Scientist: The target is an ATP-binding protein from Desulfobotulus, possibly just one domain of it: MKKIRVEAVLDKLETVLVFTGEEAEAAGLDPGKCIKLALVLEEAFVNICSYAYPEGSGITEIFCYTDESFFMVEIHDEGEAFNILSLPDPDTSLGIDEREIGGLGIHFIRKFTDKVTYRREENRNILSMHFGIH

The starting nanobody, numbered sequentially along the chain, is: QVQLVESGGGLVQPRGSLRLSCAASGFTSSIYAASWYRQAPGKEREMVSTIYLLRGIPNYSDSVKGRFTISRDNAKNTVYLHMNSLKPEDTAVYYCNAFTIDGNPWGQGTQVTVSS

Predicted complex (target, then binder):
């Protein structure tokens, strides 16, 4: 298990993507799935920045786990209770350059992960995402 | 549904520069990322750079960091690879690859040759 702690601000998005991408590559996730991971993490992290800390900012922790079958990422924040999987899908009839910030919509998180779940524990929002290694 | 055409390859002297273009047509609104790969003779195809099109966030292999820049022009549906400080080991066929909801099409490739 490896983790990184960053402020929930957009300036840290590239740092998150580099960390998780390096861990996924080391775990043997194929290049196509590494791209899916990056897209999913961008969407999830941007939503956390938008919704978890309405009065300011806070800390996020991103954990990477690997077993024989899955590369797994968990994003934890200590913000207000908020299930990002309950957000409505954005209007996808617009082109990607016409979409609001967040872009792909939450349904793409479900589409590009093998499994995604949300839970609230000990004043933390926890988004858990699984990517099959094979 | 998506077609890719690379251009801009050629012969260049060491420490020279080139700009590769990857123009997309068809259902281009389905493209969420684009990558440049390269394949040198006798070697496996390797990733060079990726751009995640939501926010234009780039990623680079260690061998090209600081020398190559990936960018995009959404109005032209085109992704660029700006190659500077070129070395003989950058000699390869460069391929564009798009990540879409319907698949990951490849272009035909463009040859870059850096004279030794």
């Amino acid at each position: 298990m490896k983790k990184i702690r960053v402020e929930a601000v957009l300036d840290k998005l590239e740092t998150v993507l580099v960390f998780t991408g390096e861990e996924a590559e080391a775990a043997g996730l194929d290049p196509g799935k590494c791209i899916k991971l990056a897209l999913v993490l961008e969407e999830a992290f941007v939503n956390i920045c938008s919704y978890a800390y309405p009065e300011g900012s806070g800390i996020t922790e991103i954990f990477c786990y690997t077993d024989e079958s899955f590369f797994m990422v968990e994003i934890h924040d200590e913000g207000e209770a908020f299930n990002i999987l309950s957000l409505p899908d954005p209007d996808t009839s617009l082109g990607i350059d016409e979409r609001e910030i967040g872009g792909l919509g939450i349904h793409f998180i479900r589409k590009f992960t093998d499994k995604v779940t949300y839970r609230r524990e000990e004043n933390r929002n926890i988004l858990s995402m699984h990517f099959g290694i094979h | 549904q998506v077609q890719l055409v690379e251009s801009g390859g050629g012969l260049v002297q060491p420490r020279g520069s080139l700009r590769l273009s990857c123009a997309a047509s068809g259902f281009t609104s389905s493209i969420y990322a684009a990558s440049w790969y390269r394949q040198a003779p006798g070697k496996e195809r390797e990733m060079v750079s990726t751009i995640y099109l939501l926010r234009g966030i780039p990623n680079y292999s260690d061998s090209v960091k600081g020398r190559f820049t990936i960018s995009r022009d959404n109005a032209k549906n085109t992704v660029y690879l700006h190659m500077n400080s070129l070395k003989p080991e950058d000699t390869a066929v460069y391929y564009c690859n798009a990540f879409t909801i319907d698949g990951n099409p490849w272009g035909q490739g463009t040859q870059v040759t850096v004279s030794s």

Colleague: Every structure and every effect on binding here comes from computation, not from measurement.

Scientist: What happens with Arg55 to Tyr in the nanobody's CDR2, together with Ile101 to Tyr in CDR3?

Colleague: Arg55 forms a salt bridge with the target's Glu42 and lies against its Val46 and Ile101. The binder's own Ile101 only grazes target Phe108 and Lys111. Predicted affinity increases, making this the running best. Tyr55 gives up the salt bridge but covers target Leu10, Leu13, Glu42 and Val46, and hydrogen-bonds to the Gly102 backbone. Tyr101 settles against target His107, Phe108 and Lys111, with a backbone hydrogen bond to that lysine. Both rings probably bury more nonpolar surface, though their contributions can't be separated.

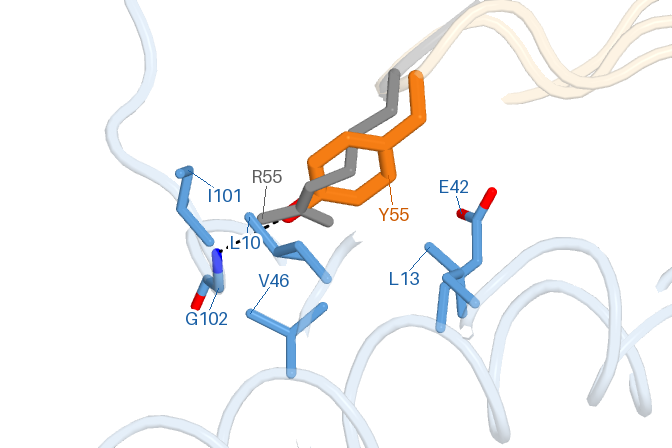
Arg55 to Tyr, with the old side chain gray, the new one orange, and target Leu10, Leu13, Glu42 and Val46 among the residues in blue. Each close-up shows one of several predicted models, with close polar atoms joined by dashes; some don't hold up in repeat predictions, and the text doesn't count them.

Scientist: How about Leu53 to Glu in CDR2, with Asp102 to Phe in CDR3?

Colleague: Leu53 has no persistent contact with the target, while Asp102 pairs with target Lys111. The variant is predicted to impair binding severely, and it can't be placed reliably on the target. Losing the charge pair or adding an acid at 53 could be responsible, but there are no trustworthy contacts to decide it.

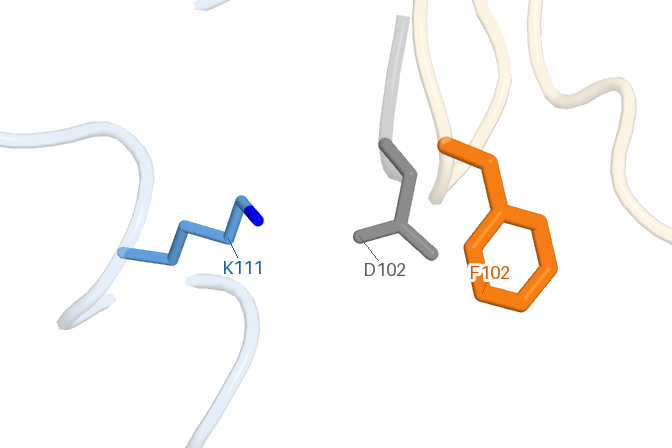
Asp102 to Phe near target Lys111, with the variant superimposed on the earlier design's pose.

Scientist: What about Tyr32 to Thr in CDR1, plus Tyr101 to Ser?

Colleague: Tyr32 rests against target Leu39, Arg99, Leu104 and Phe108, and Tyr101 against His107, Phe108 and Lys111. The modelled interaction gets weaker, so both tyrosines stay. Thr32 keeps only Leu39 and Leu104, and Ser101 just brushes Lys111, although binder Leu54 gains contact with target Gly103. The short side chains apparently leave Phe108 uncovered from both positions.

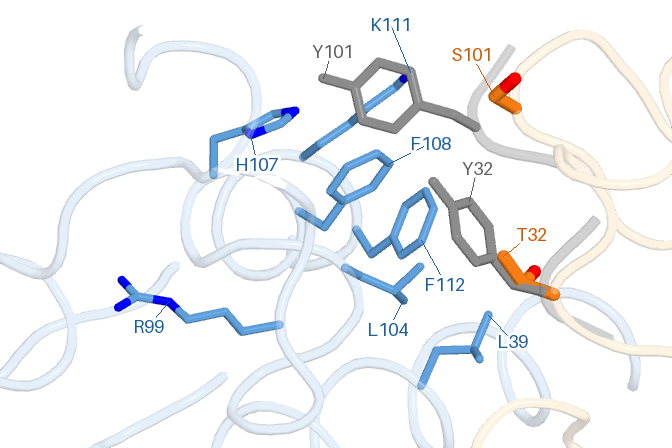
Tyr32 to Thr and Tyr101 to Ser, around target Leu39, Leu104, His107, Phe108 and Lys111.

Scientist: And Tyr32 to Arg, with Leu54 to Arg in CDR2?

Colleague: Tyr32 has the contacts just described, and Leu54 hardly reaches target Glu42. This pair is predicted to improve binding and becomes the running best. Arg32 lies along target Leu39, Ile101 and Phe108, while Arg54 meets Glu42 and forms a salt bridge with Glu43. Binder Ser29 loses a backbone hydrogen bond to target Arg99, and Tyr101 loses its packing against Lys111. Arginine plausibly suits this area because its stem can cover nonpolar residues while its tip complements the glutamates.

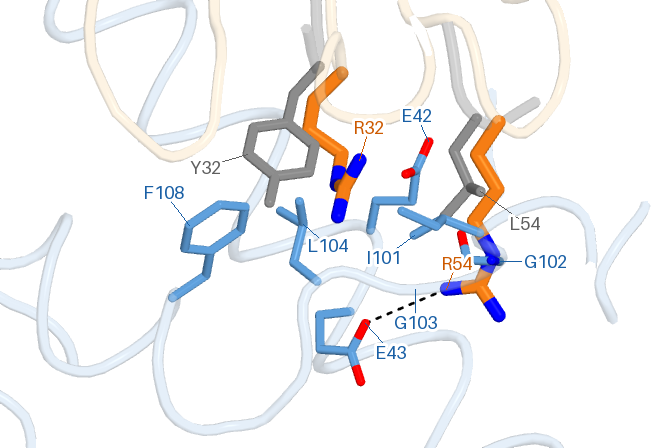
Tyr32 to Arg and Leu54 to Arg, with target Glu42, Glu43, Ile101 and Phe108.

Scientist: What do Phe27 to Pro and Ser35 to Asn do, both in CDR1?

Colleague: Phe27 skims target Ile96, and Ser35 skims target Ile35. Predicted affinity decreases, and neither edit is kept. Pro27 has no lasting target contact, and Asn35 still only skims Ile35. Such small contact changes explain little, though proline might disturb the loop's shape.

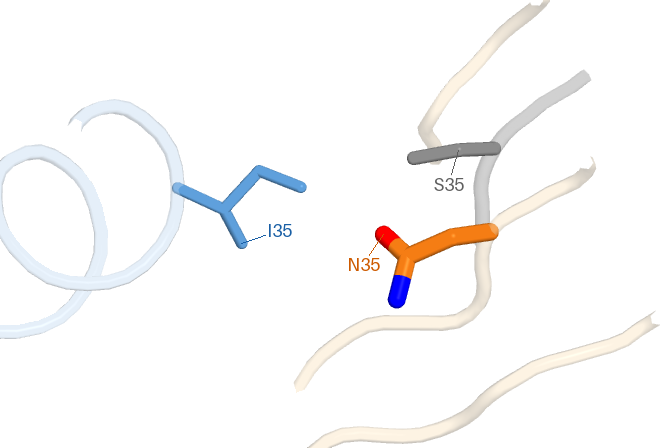
Ser35 to Asn on the binder, beside the target's Ile35.

Scientist: Suppose we take Ser30 to Lys in CDR1 and Tyr55 to His?

Colleague: Ser30 lightly touches target Ile96, while Tyr55 spans Leu10, Leu13, Glu42 and Val46. The modelled interaction gets much weaker, leaving the running best unchanged. Lys30 makes no consistent contact, His55 retains only Leu13 and Glu42, and binder Phe99 loses target Lys36. The smaller, more polar ring probably covers the leucine and valine patch poorly, although Lys30 may also contribute.

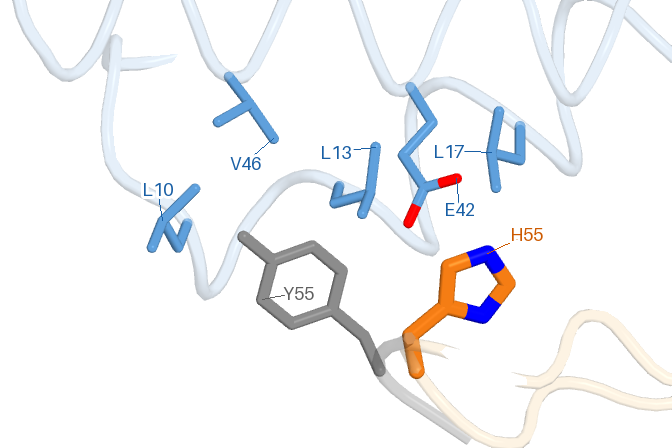
Tyr55 to His, facing target Leu10, Leu13, Leu17, Glu42 and Val46.

Scientist: How does Tyr55 to Asn fare with Ile57 to Phe, also in CDR2?

Colleague: Tyr55 covers that same patch, and Ile57 sits against target Leu13, Glu14 and Leu17. Predicted affinity decreases sharply, so the variant is set aside. Asn55 only grazes Leu13 and Glu42, and Phe57 only grazes Glu14. Binder Arg54 gains a salt bridge with Glu42, which seems too little to replace the nonpolar packing lost at both positions.

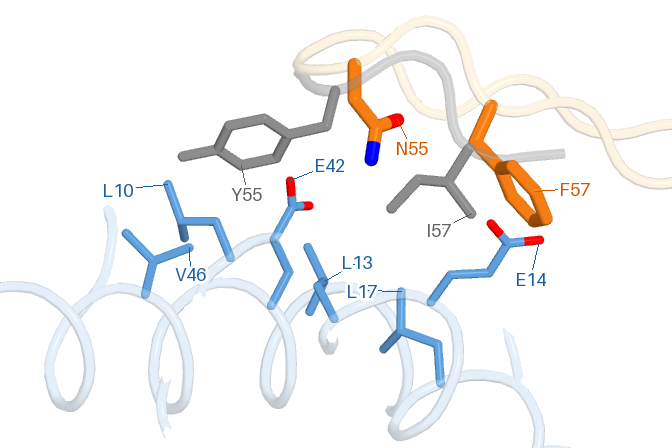
Tyr55 to Asn and Ile57 to Phe, near target Leu10, Leu13, Glu14 and Leu17.

Scientist: What comes of Pro58 to Thr in CDR2 and Gly103 to Asp in CDR3?

Colleague: Pro58 makes glancing contact with target Glu14, and the binder's Gly103 has no regular partner on the target. The modelled interaction gets stronger, and both edits join the running best. Neither new residue contacts the target steadily, and binder Arg54 stops packing against Glu42. The contacts don't account for this gain.

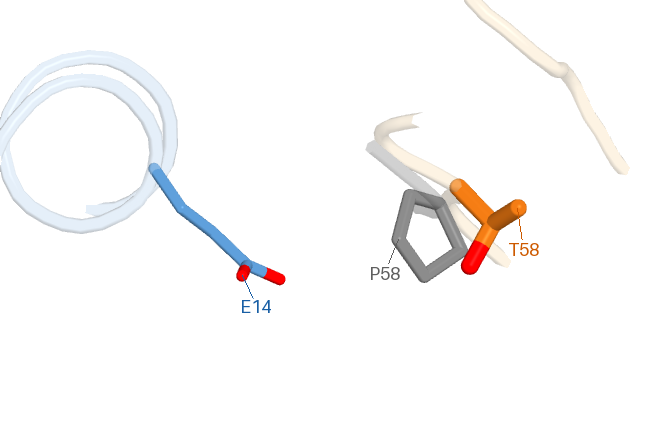
Pro58 to Thr, near target Glu14.

Scientist: What about Tyr52 to Trp in CDR2, combined with Tyr55 to Arg?

Colleague: Tyr52 nestles against target Ile35, Ala38 and Leu39, and Tyr55 still bridges Leu10, Leu13, Glu42 and Val46. The combination is predicted to impair binding greatly and is dropped. No dependable placement emerges. Since the starting design binds in the model with Arg55, I suspect tryptophan is too bulky at 52, but this pair doesn't isolate it.

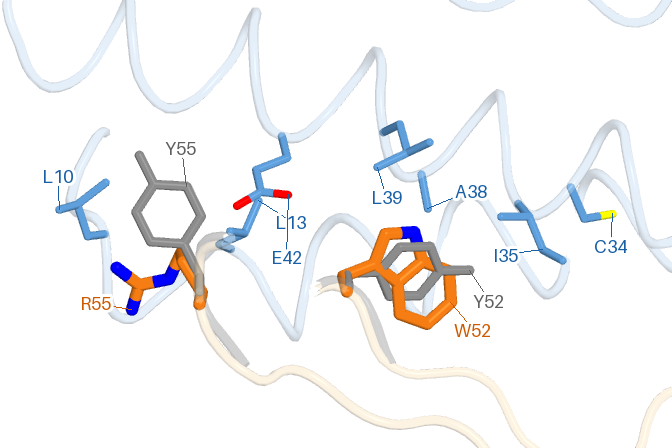
Tyr52 to Trp and Tyr55 to Arg, with target Leu10, Leu13, Ile35, Ala38, Leu39 and Glu42.

Scientist: And within CDR3, Phe99 to Asn with Asp102 to Thr?

Colleague: Phe99 lies against target Gly32, Ile35 and Lys36, while Asp102 now only brushes Lys111. Predicted affinity decreases steeply, so the running best stands. The binding position becomes uncertain here too. A small amide may be a poor substitute for a ring against Ile35, but both variants that replace Asp102 lose a reliable placement, so the aspartate could matter as well.

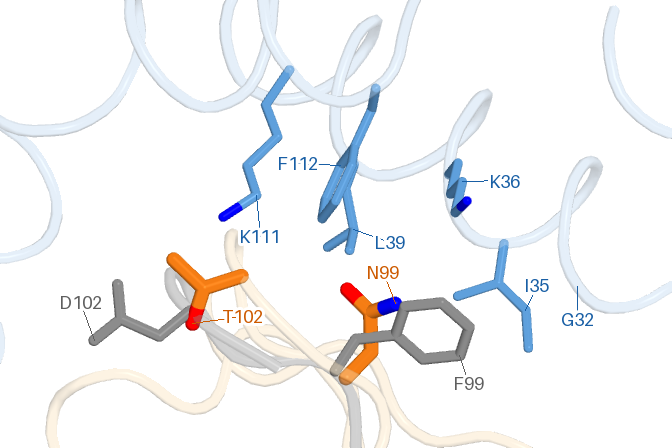
Phe99 to Asn and Asp102 to Thr, overlaid on the earlier design's pose near target Gly32, Ile35, Lys36 and Lys111.

Scientist: What follows from Arg54 to Ser with Tyr55 to His?

Colleague: Arg54 holds the salt bridge to target Glu43, and Tyr55 its usual patch. The modelled interaction gets far weaker, and both original residues remain. Ser54 hydrogen-bonds to Glu42, while His55 touches Leu13, Leu17 and Glu42 but misses Leu10 and Val46. Binder Ile57 also loses Leu17. CDR3 gains contacts with target Arg99, His107 and Phe112, yet these apparently can't offset the lost charge pair and reduced packing in CDR2.

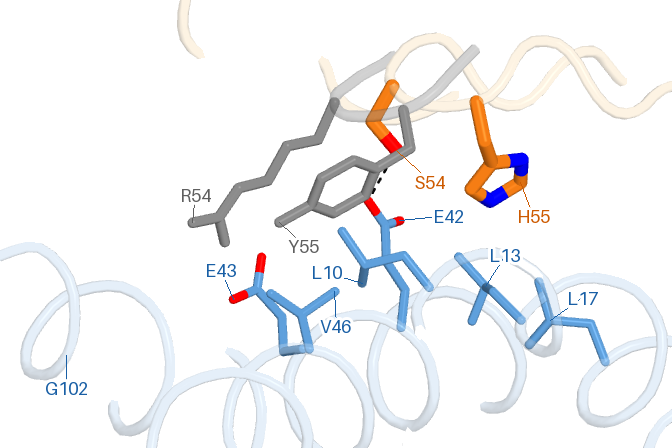
Arg54 to Ser and Tyr55 to His, with target Leu10, Leu13, Glu42, Glu43 and Val46.

Scientist: How about Tyr55 to Leu and Ile57 to Val?

Colleague: Between them, Tyr55 and Ile57 cover target Leu10, Leu13, Glu14, Leu17, Glu42 and Val46. These edits are predicted to impair binding and aren't carried forward. Leu55 keeps Leu10 and Leu13 but loses Glu42 and Val46, which binder Arg54 now touches. Val57 keeps Glu14 and Leu17 but loses Leu13. The decline is milder than with histidine or asparagine at 55, suggesting that nonpolar character helps but reach also matters.

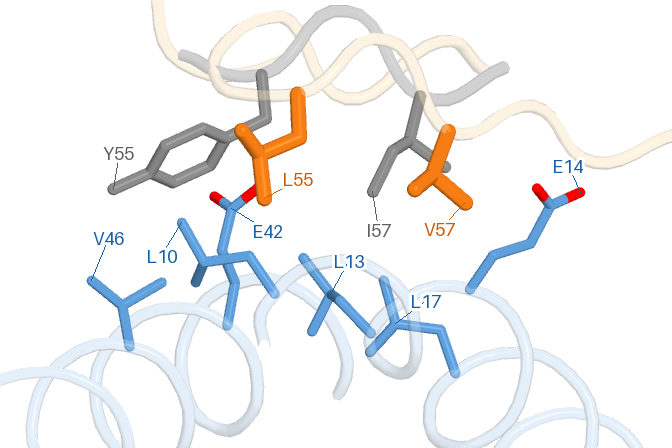
Tyr55 to Leu and Ile57 to Val, against target Leu10, Leu13, Glu14 and Leu17.

Scientist: What happens with Ser35 to Pro alongside Tyr55 to Arg?

Colleague: Ser35 is at the fringe of target Ile35, and Tyr55 stretches from Leu10 and Leu13 to Glu42 and Val46. Predicted affinity is essentially unchanged, so the running best stays. Pro35 sits more closely against Ile35, Arg55 touches Leu10 and forms a salt bridge with Glu42, and binder Tyr101 gains a backbone hydrogen bond to target His107. Arginine's length and charge may substitute for the ring, though proline could be masking a cost.

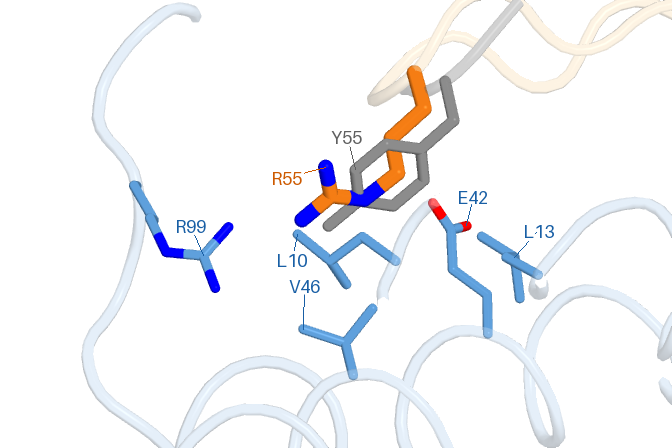
Tyr55 to Arg, with target Leu10, Leu13, Glu42 and Val46.

Scientist: And Ser29 to Asn with Ser30 to Asn, in CDR1?

Colleague: Neither serine keeps a contact with the target in the running best. The modelled interaction holds about level, and the edits aren't adopted. Neither asparagine engages the target either, as fits a polar exchange outside the main interface.

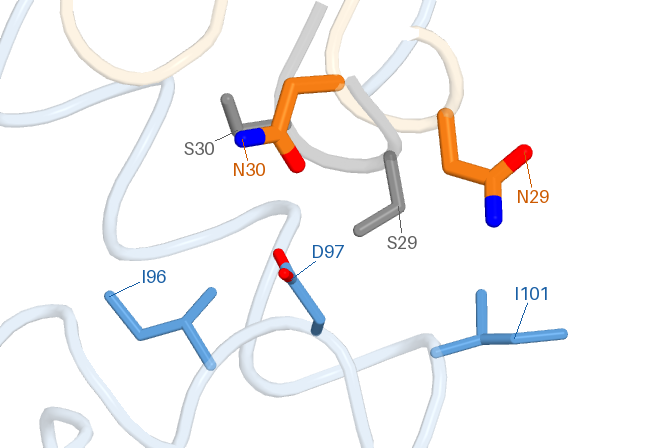
Ser29 to Asn and Ser30 to Asn, with target Ile96, Asp97 and Ile101.

Scientist: What about Arg32 to Gln and Tyr101 to Gln?

Colleague: Arg32 touches target Leu39 and Phe108 and now forms salt bridges with Glu42 and Glu43. Tyr101 lies against Leu104, His107 and Phe108, with a hydrogen bond to His107 and a backbone one to Lys111. Predicted affinity shows little change, and the running best is retained. Gln32 covers Leu39, Leu104 and Phe108, while Gln101 keeps only the backbone bond. Continued cover of Phe108 may distinguish this from the threonine and serine pair, but the contacts don't fully explain why the losses cost so little.

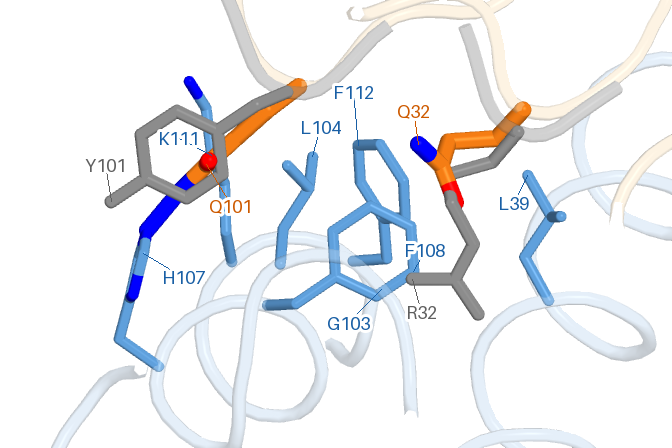
Arg32 to Gln and Tyr101 to Gln, around target Leu39, Leu104, His107, Phe108 and Lys111.

Scientist: Which design is best overall?

Colleague: The one combining Tyr32 to Arg, Leu54 to Arg, Arg55 to Tyr, Pro58 to Thr, Ile101 to Tyr and Gly103 to Asp. Its modelled interaction is much stronger than the starting design's, and its interface is predicted with confidence. Its sequence is: QVQLVESGGGLVQPRGSLRLSCAASGFTSSIRAASWYRQAPGKEREMVSTIYLRYGITNYSDSVKGRFTISRDNAKNTVYLHMNSLKPEDTAVYYCNAFTYDDNPWGQGTQVTVSS

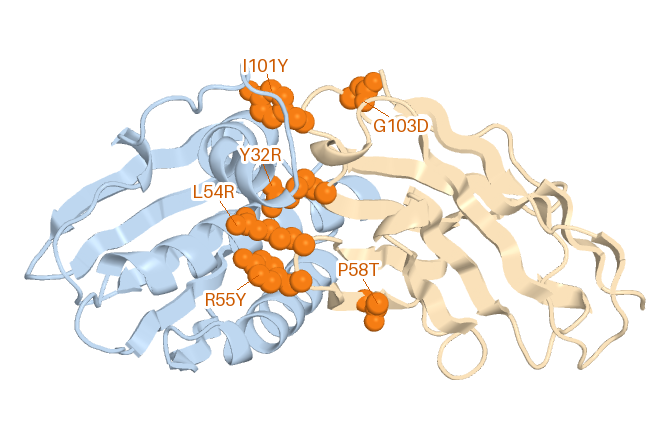
The whole final complex, with the target pale blue, the binder pale orange and side chains that differ from the start as orange spheres.

Scientist: So what does this target want from a binder?

Colleague: The predictions favor broad cover of its nonpolar helical surface, with positive charge near its Glu42 and Glu43, though paired edits make individual preferences tentative. Binder position 55 favors a long side chain: tyrosine spans target Leu10, Leu13, Glu42 and Val46, and arginine can be tolerated. Binder Ile57 covers target Leu13 and Leu17, the rings of Tyr52 and Phe99 flank target Ile35, and Arg54 pairs with Glu43. Binder positions 32 and 101 favor enough length to keep target Phe108 covered, with arginine and tyrosine or a pair of glutamines doing similarly well. The predictions argue against histidine or asparagine at 55 and against shortening 32 and 101 together, and they suggest caution about enlarging Tyr52 or replacing Ile57, Phe99 or Asp102.